The target is the regulator of nucleoside diphosphate kinase from Caenispirillum bisanense.

Target sequence: MTVATRPPVFVTPEDFRRLYTLAEDAERRTPEVAAYLLDELERAQQVPAADLPPDAVGMGSRVTYRDDATGRERSVTLVFPGEESADAGAVSILTPVGAALFGMRPGAAIDWTTPGGQPRTLTVLAVAPPA

Starting minibinder: MTEEQLRRLLRAVYEKNKRKLEERLRRGEISRRAFNVLMRILERNEREGPKGVLEDYAEELERIYREGSEGERDAAYDLVEDIILHFY

Co-folded model of the target and the binder:
Amino acid sequence: MTVATRPPVFVTPEDFRRLYTLAEDAERRTPEVAAYLLDELERAQQVPAADLPPDAVGMGSRVTYRDDATGRERSVTLVFPGEESADAGAVSILTPVGAALFGMRPGAAIDWTTPGGQPRTLTVLAVAPPA
Amino acid sequence: MTEEQLRRLLRAVYEKNKRKLEERLRRGEISRRAFNVLMRILERNEREGPKGVLEDYAEELERIYREGSEGERDAAYDLVEDIILHFY
Repeated sequence: MTVATRPPVFVTPEDFRRLYTLAEDAERRTPEVAAYLLDELERAQQVPAADLPPDAVGMGSRVTYRDDATGRERSVTLVFPGEESADAGAVSILTPVGAALFGMRPGAAIDWTTPGGQPRTLTVLAVAPPA
Repeated sequence: MTEEQLRRLLRAVYEKNKRKLEERLRRGEISRRAFNVLMRILERNEREGPKGVLEDYAEELERIYREGSEGERDAAYDLVEDIILHFY
């Protein structure tokens, strides 16, 4: 496994604790997402909310991304499990895309695979901090 | 996520996407045939949950991707992406 050096995510101490517990609880149901999140959290820098970088995806961030294969854009809000909303586009951190978006900044890209096995690349275009 | 939270999300995804598909049909962006296929996917997802939904409809989706109009491909991508984002 090749691990690229990537910057640590910034997270508040309270969100760190919540996310860590959620990831541990998810290890049996979604082991790949859980392992990814635990690795990110173990490298995380904990800061007060006022010091969170506004252009990095965090909990509550609104993220606009582009599917590079189709050119389609979509905006989502990254939320904790239980806060999902179809109309508001609120998607859980405990999904493959949600977890991958965590910590990203505009210009960064993630690769993922559809249920049909097709590779996709999503490029972050914009990040807005929570209101 | 609790079982009740999942049911609420499944219903909300259904209602949101049904409105979008009906609007696309009304605007002439998709055919009745494509509308019916996408609605069956959406109805199956809401009633039975997401497991196997995209796989069971893969041939019909592939036909839309290959042979559909731009509007039909857009509608199918939009629905499939929404199901993936919330449930996969």

Every structure and outcome here reflects how a prediction model sees the interface, and none comes from an experiment.

## Design 1

What follows from the binder edits Q5->N, K16->E and L54->G? Q5 grazes target G82, K16 hydrogen-bonds to the target's A86 backbone near R74, and L54 rests on target P115.

Result: Predicted affinity falls, so the starting sequence remains the parent sequence. N5 makes no lasting contact, E16 lies against target A86 and D87 without the hydrogen bond, and G54 only skims P115. Lost packing or repulsion from D87 could be responsible.

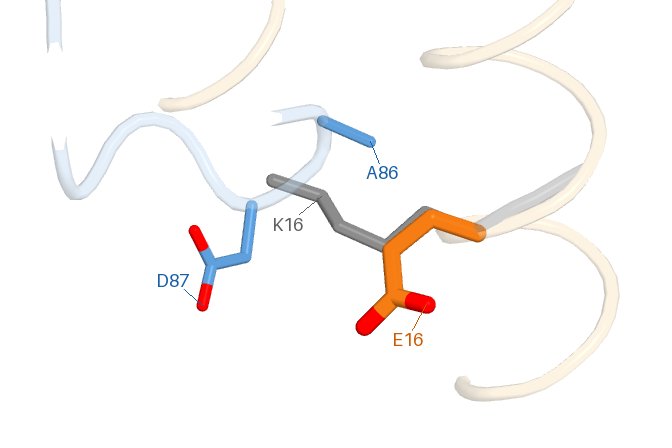
K16->E by target A86 and D87, with the old binder laid onto the new pose; the old side chain is gray, the new orange and target residues blue. In every panel, a dashed line is a polar contact in that particular model; only those that persist from model to model count as bonds in the text.

## Design 2

Does P50->H matter, in a binder loop position with no stable hold on the target?

Result: Computed binding goes up, and this becomes the parent sequence. H50 has no stable contact either, so the contacts leave the gain unexplained.

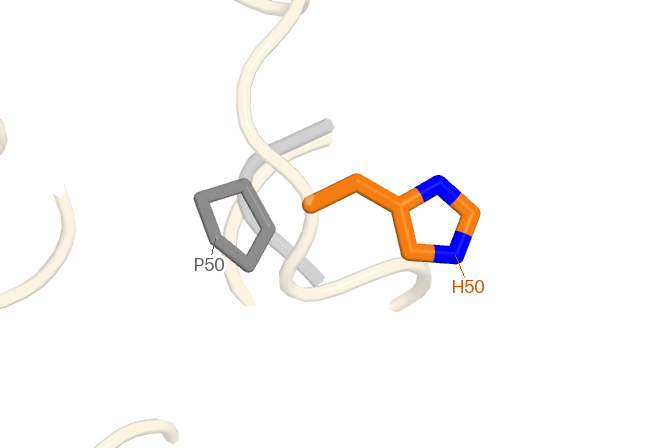
P50->H, with no target residue near enough to draw.

## Design 3

How do D78->M and D82->I fare on binder helix 4? D78 forms salt bridges with target R72 and R74, and D82 with R74.

Result: The predicted loss is large, and no reliable pose emerges. Hydrophobic side chains cannot balance the arginines' charge, which probably explains it, though the edits are not separated.

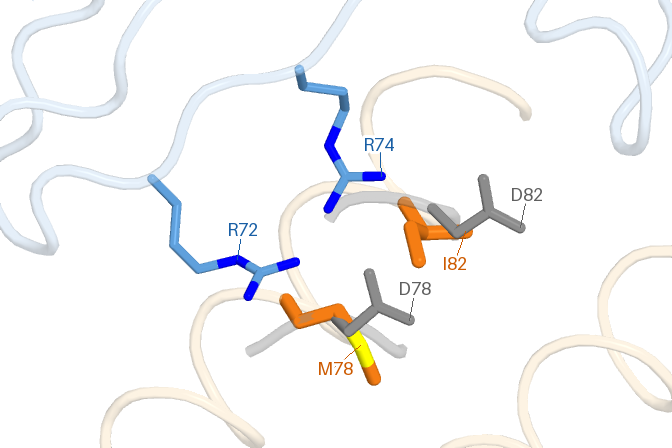
D78->M and D82->I with target R72 and R74.

## Design 4

What does E55->R do on binder helix 3, where the glutamate leans on target P115?

Result: The design is inferior by the score. R55 only brushes P115, so looser packing may be the cost in this parent sequence.

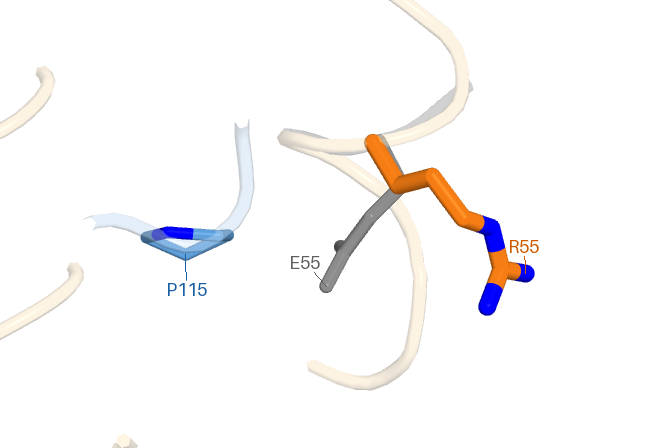
E55->R beside target P115.

## Design 5

What comes of Y77->L on binder helix 4, where the tyrosine lies against target T70 and R72?

Result: Predicted affinity holds about level, and the parent sequence keeps Y77. Leucine covers the same residues, while binder E81 adds packing on R72. The aromatic ring appears dispensable.

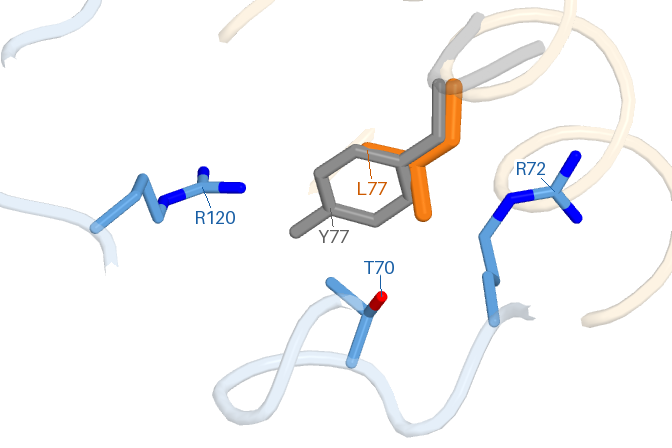
Y77->L with target T70, R72 and R120.

## Design 6

How does the binder respond to A12->E, V80->L and H86->R? A12 grazes target A86, V80 has no lasting contact, and H86 lightly meets target S85, A86, A90, V91 and T95.

Result: Computed binding goes down sharply. E12 and R86 hydrogen-bond to the target backbone around A86, and L80 reaches target P115. However, binder E55 and Y88 lose their packing on P115, and binder L85 on target R74. The larger side chains may displace a better fit.

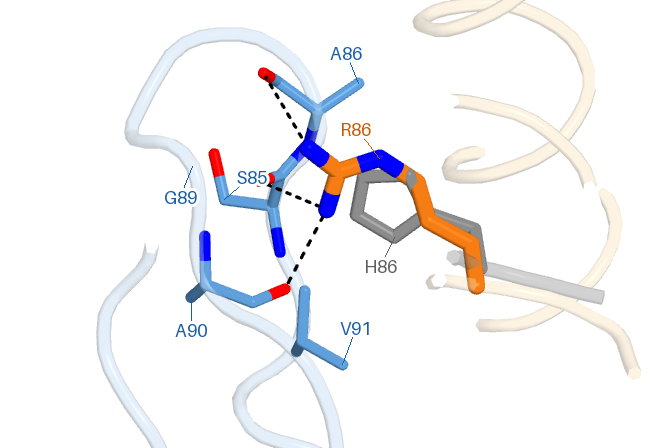
H86->R with target S85, A86, G89, A90 and V91.

## Design 7

What happens with R19->L, E81->A and Y88->R? Binder R19 pairs with target D87, E81 bridges target R72 and R74 near D67, and Y88 rests on target P115.

Result: Predicted affinity falls steeply, with no trustworthy pose. Salt-bridging groups and an aromatic ring disappear together, so any of the edits could contribute.

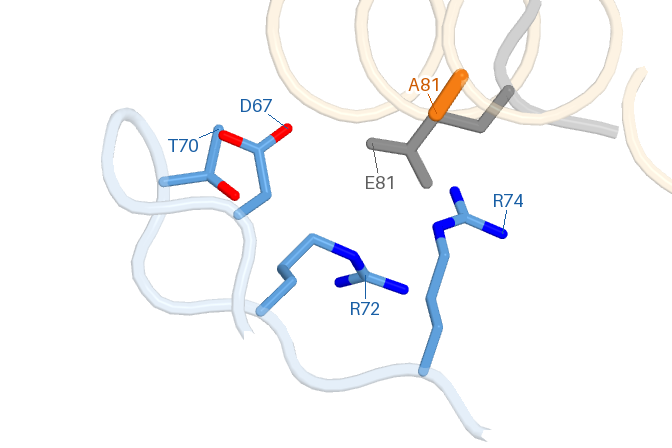
E81->A with target D67, T70, R72 and R74.

## Design 8

What is the effect of M1->N with L54->M? Binder M1 sits against target E84, and L54 against target P115.

Result: There is a predicted loss. N1 lets go of E84, and although M54 still meets P115, neighbouring binder E55 no longer does. Thinner packing at either site may be the cause.

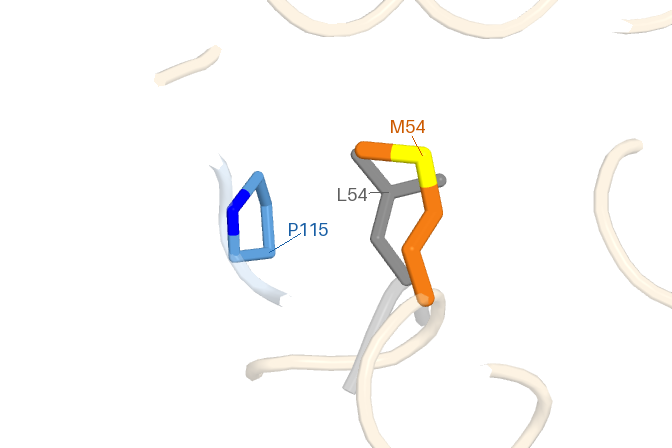
L54->M beside target P115.

## Design 9

What does E81->Q change? This binder glutamate pairs with target R72 and R74 but also sits near the like-charged target D67.

Result: Computed binding goes down. Q81 hydrogen-bonds to target Y65 and lies against R74, without salt bridges. Attraction to the arginines seems to outweigh any repulsion from D67.

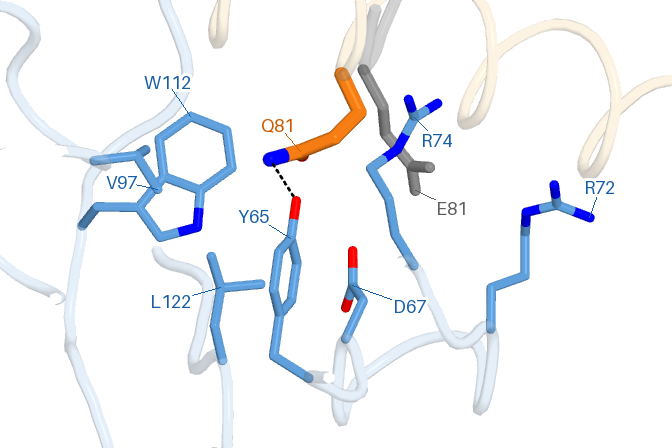
E81->Q amid target Y65, D67, R72, R74, V97, W112 and L122.

## Design 10

How does L54->M perform alone, replacing the binder leucine that rests on target P115?

Result: Predicted affinity falls. M54 keeps no stable contact here, suggesting that branched leucine fits the proline ring better than flexible methionine. This edit could also account for the loss in design 8.

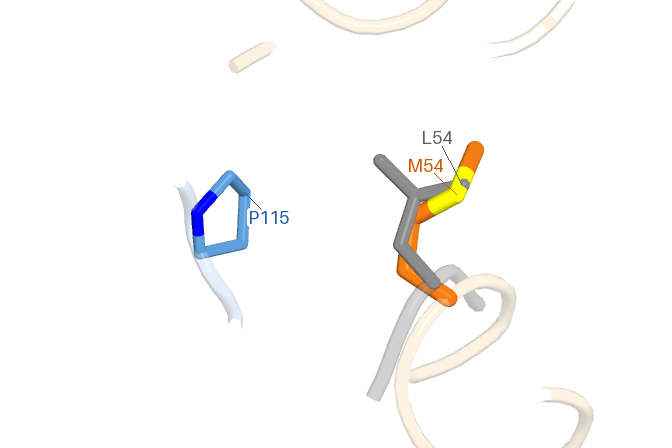
The single edit L54->M near target P115.

## Design 11

Where do L9->K and E55->D lead? L9, on binder helix 1, lies against target E84, and E55 against target P115.

Result: The design is far inferior by the score. K9 keeps the packing and adds a salt bridge to E84, while the shorter D55 only skims target P115 and G116. Reduced reach may matter, but neither edit is isolated.

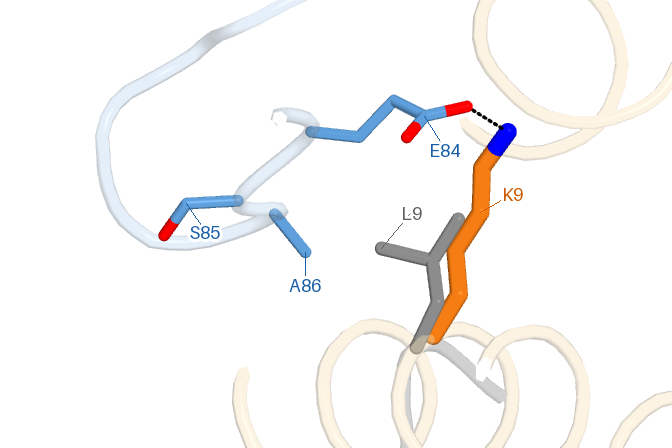
L9->K with target E84, S85 and A86.

## Design 12

What about L54->Q, which puts a polar amide where the binder's leucine meets target P115?

Result: A large predicted loss follows. Q54 makes no lasting contact, and binder E55 also leaves P115. Binder E81 trades its salt bridge with target R72 for a hydrogen bond to target Y65. Leucine may therefore help seat the wider interface.

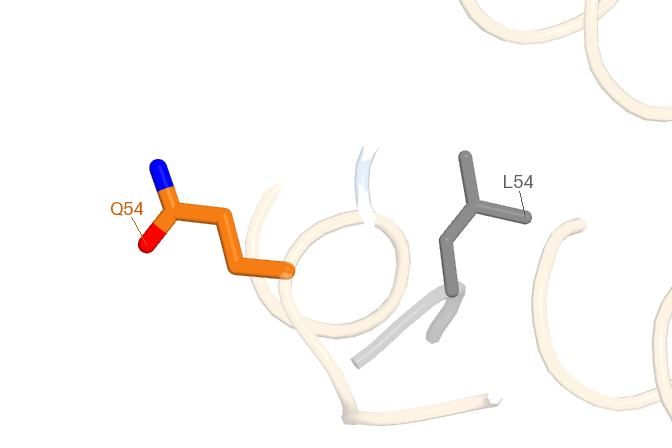
L54->Q, with the old binder laid onto the new pose and no target residue near enough to draw.

## Design 13

How do E46->R, K51->A and H86->F work out? Binder E46 and K51 have no stable contacts, while H86 lightly meets the target around A86 and V91.

Result: Predicted affinity rises, and all these edits enter the parent sequence. F86 settles against target E84, S85, A86 and V91, A51 grazes target P115, and R46 makes no lasting contact. Binder L85 gains target V91 and binder Y88 gains target P96 and W112, though binder D78 loses its bonds to target R74. Fuller hydrophobic packing is a plausible reason, but F86 is not tested alone.

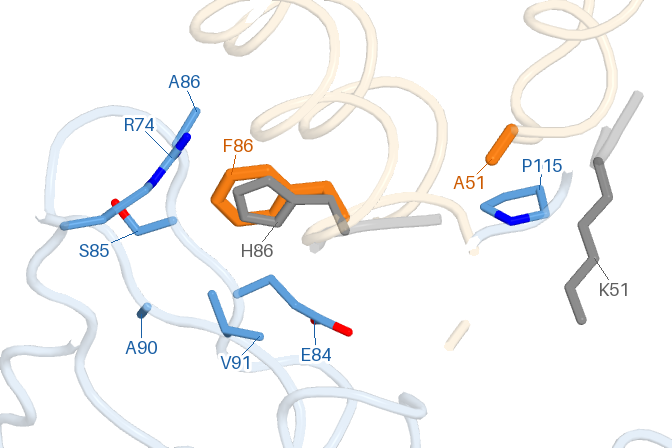
H86->F and K51->A with target R74, E84, S85, A86, A90, V91 and P115.

## Design 14

What do A51->P, D74->L and E81->P bring? Binder A51 brushes target P115, D74 pairs with target R72, and E81 with target R72 and R74.

Result: Computed binding drops heavily, and no dependable pose is found. The edits remove acidic partners for the arginines, and proline at 81 may also disrupt helix 4.

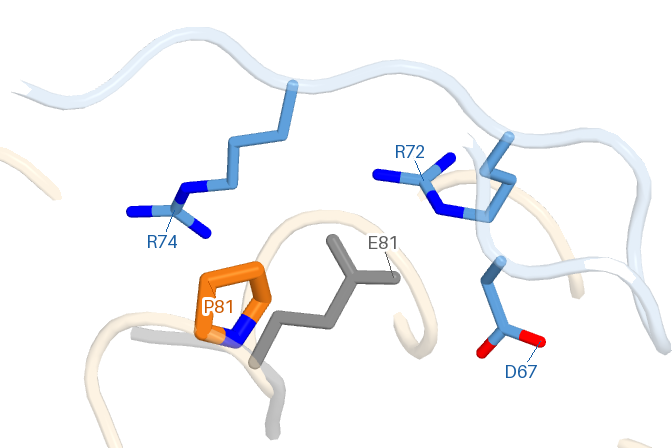
E81->P with target D67, R72 and R74, the variant laid onto the earlier design's pose.

## Design 15

What does the charge reversal E81->K do, where the binder glutamate bridges target R72 and R74 near D67?

Result: The predicted loss is severe, leaving no reliable pose. Lysine could in principle pair with D67, but repulsion from the arginines probably dominates.

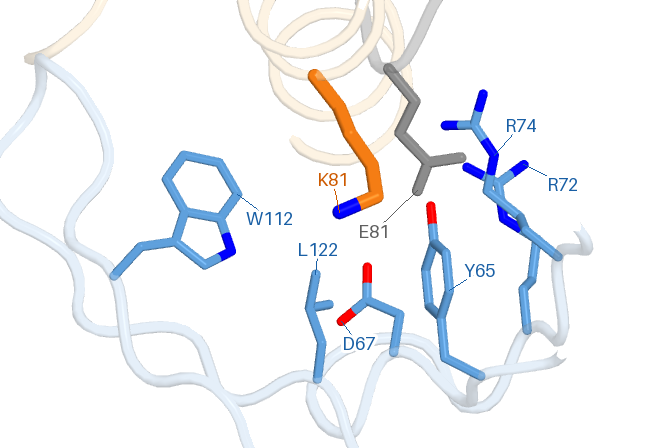
E81->K amid target Y65, D67, R72, R74, W112 and L122.

## Design 16

How does E55->R fare together with G71->E? Binder E55 now only skims target P115 and G116, and G71, on helix 4, has no stable contact.

Result: This design is superior by the score, and both edits are kept. R55 rests on P115, binder E81 adds packing on target R72, and E71 makes no lasting contact. Given design 4, the gain may depend on the changed parent sequence, or on glutamate stabilizing the helix better than glycine.

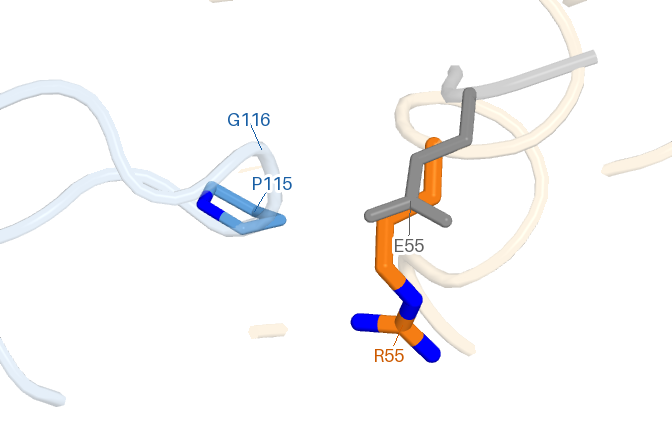
E55->R with target P115 and G116.

## What the predictions favor

Design 16 is the best overall, with predicted affinity far above the start. It carries E46->R, P50->H, K51->A, E55->R, G71->E and H86->F.

Final sequence: MTEEQLRRLLRAVYEKNKRKLEERLRRGEISRRAFNVLMRILERNRREGHAGVLRDYAEELERIYREGSEEERDAAYDLVEDIILFFY

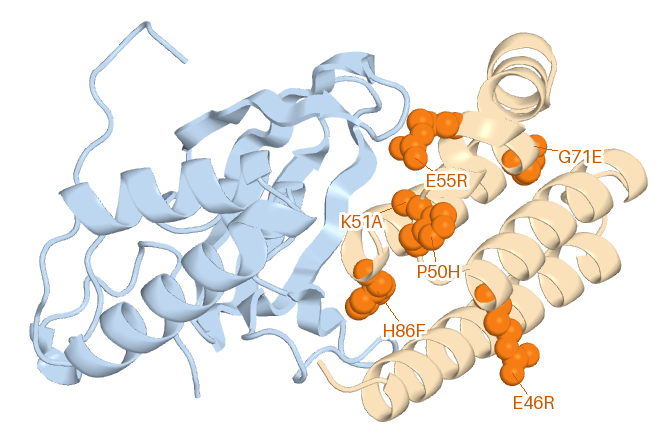
The final complex, with the target pale blue, the binder pale orange and side chains that differ from the start as orange spheres.

The predictions favor an acidic face on binder helix 4, with D74, D78, E81 and D82 meeting target R72 and R74. The evidence is clearest for E81, where a neutral amide lowers computed binding and lysine lowers it greatly. Nearby, binder position 77 accepts tyrosine or leucine.

They also favor hydrophobic packing beside those charges: binder L54 on target P115, I84 and Y88 on target W112 and P115, L85 on target V91 and V97, and F86 on target A86 and V91. Arginine at binder position 55 fits P115 in the final design, but its value depends on context.

The changes to avoid are stripping the acids from helix 4, replacing L54 with something polar or more flexible, and accepting new hydrogen bonds or salt bridges at the expense of packing around target P115.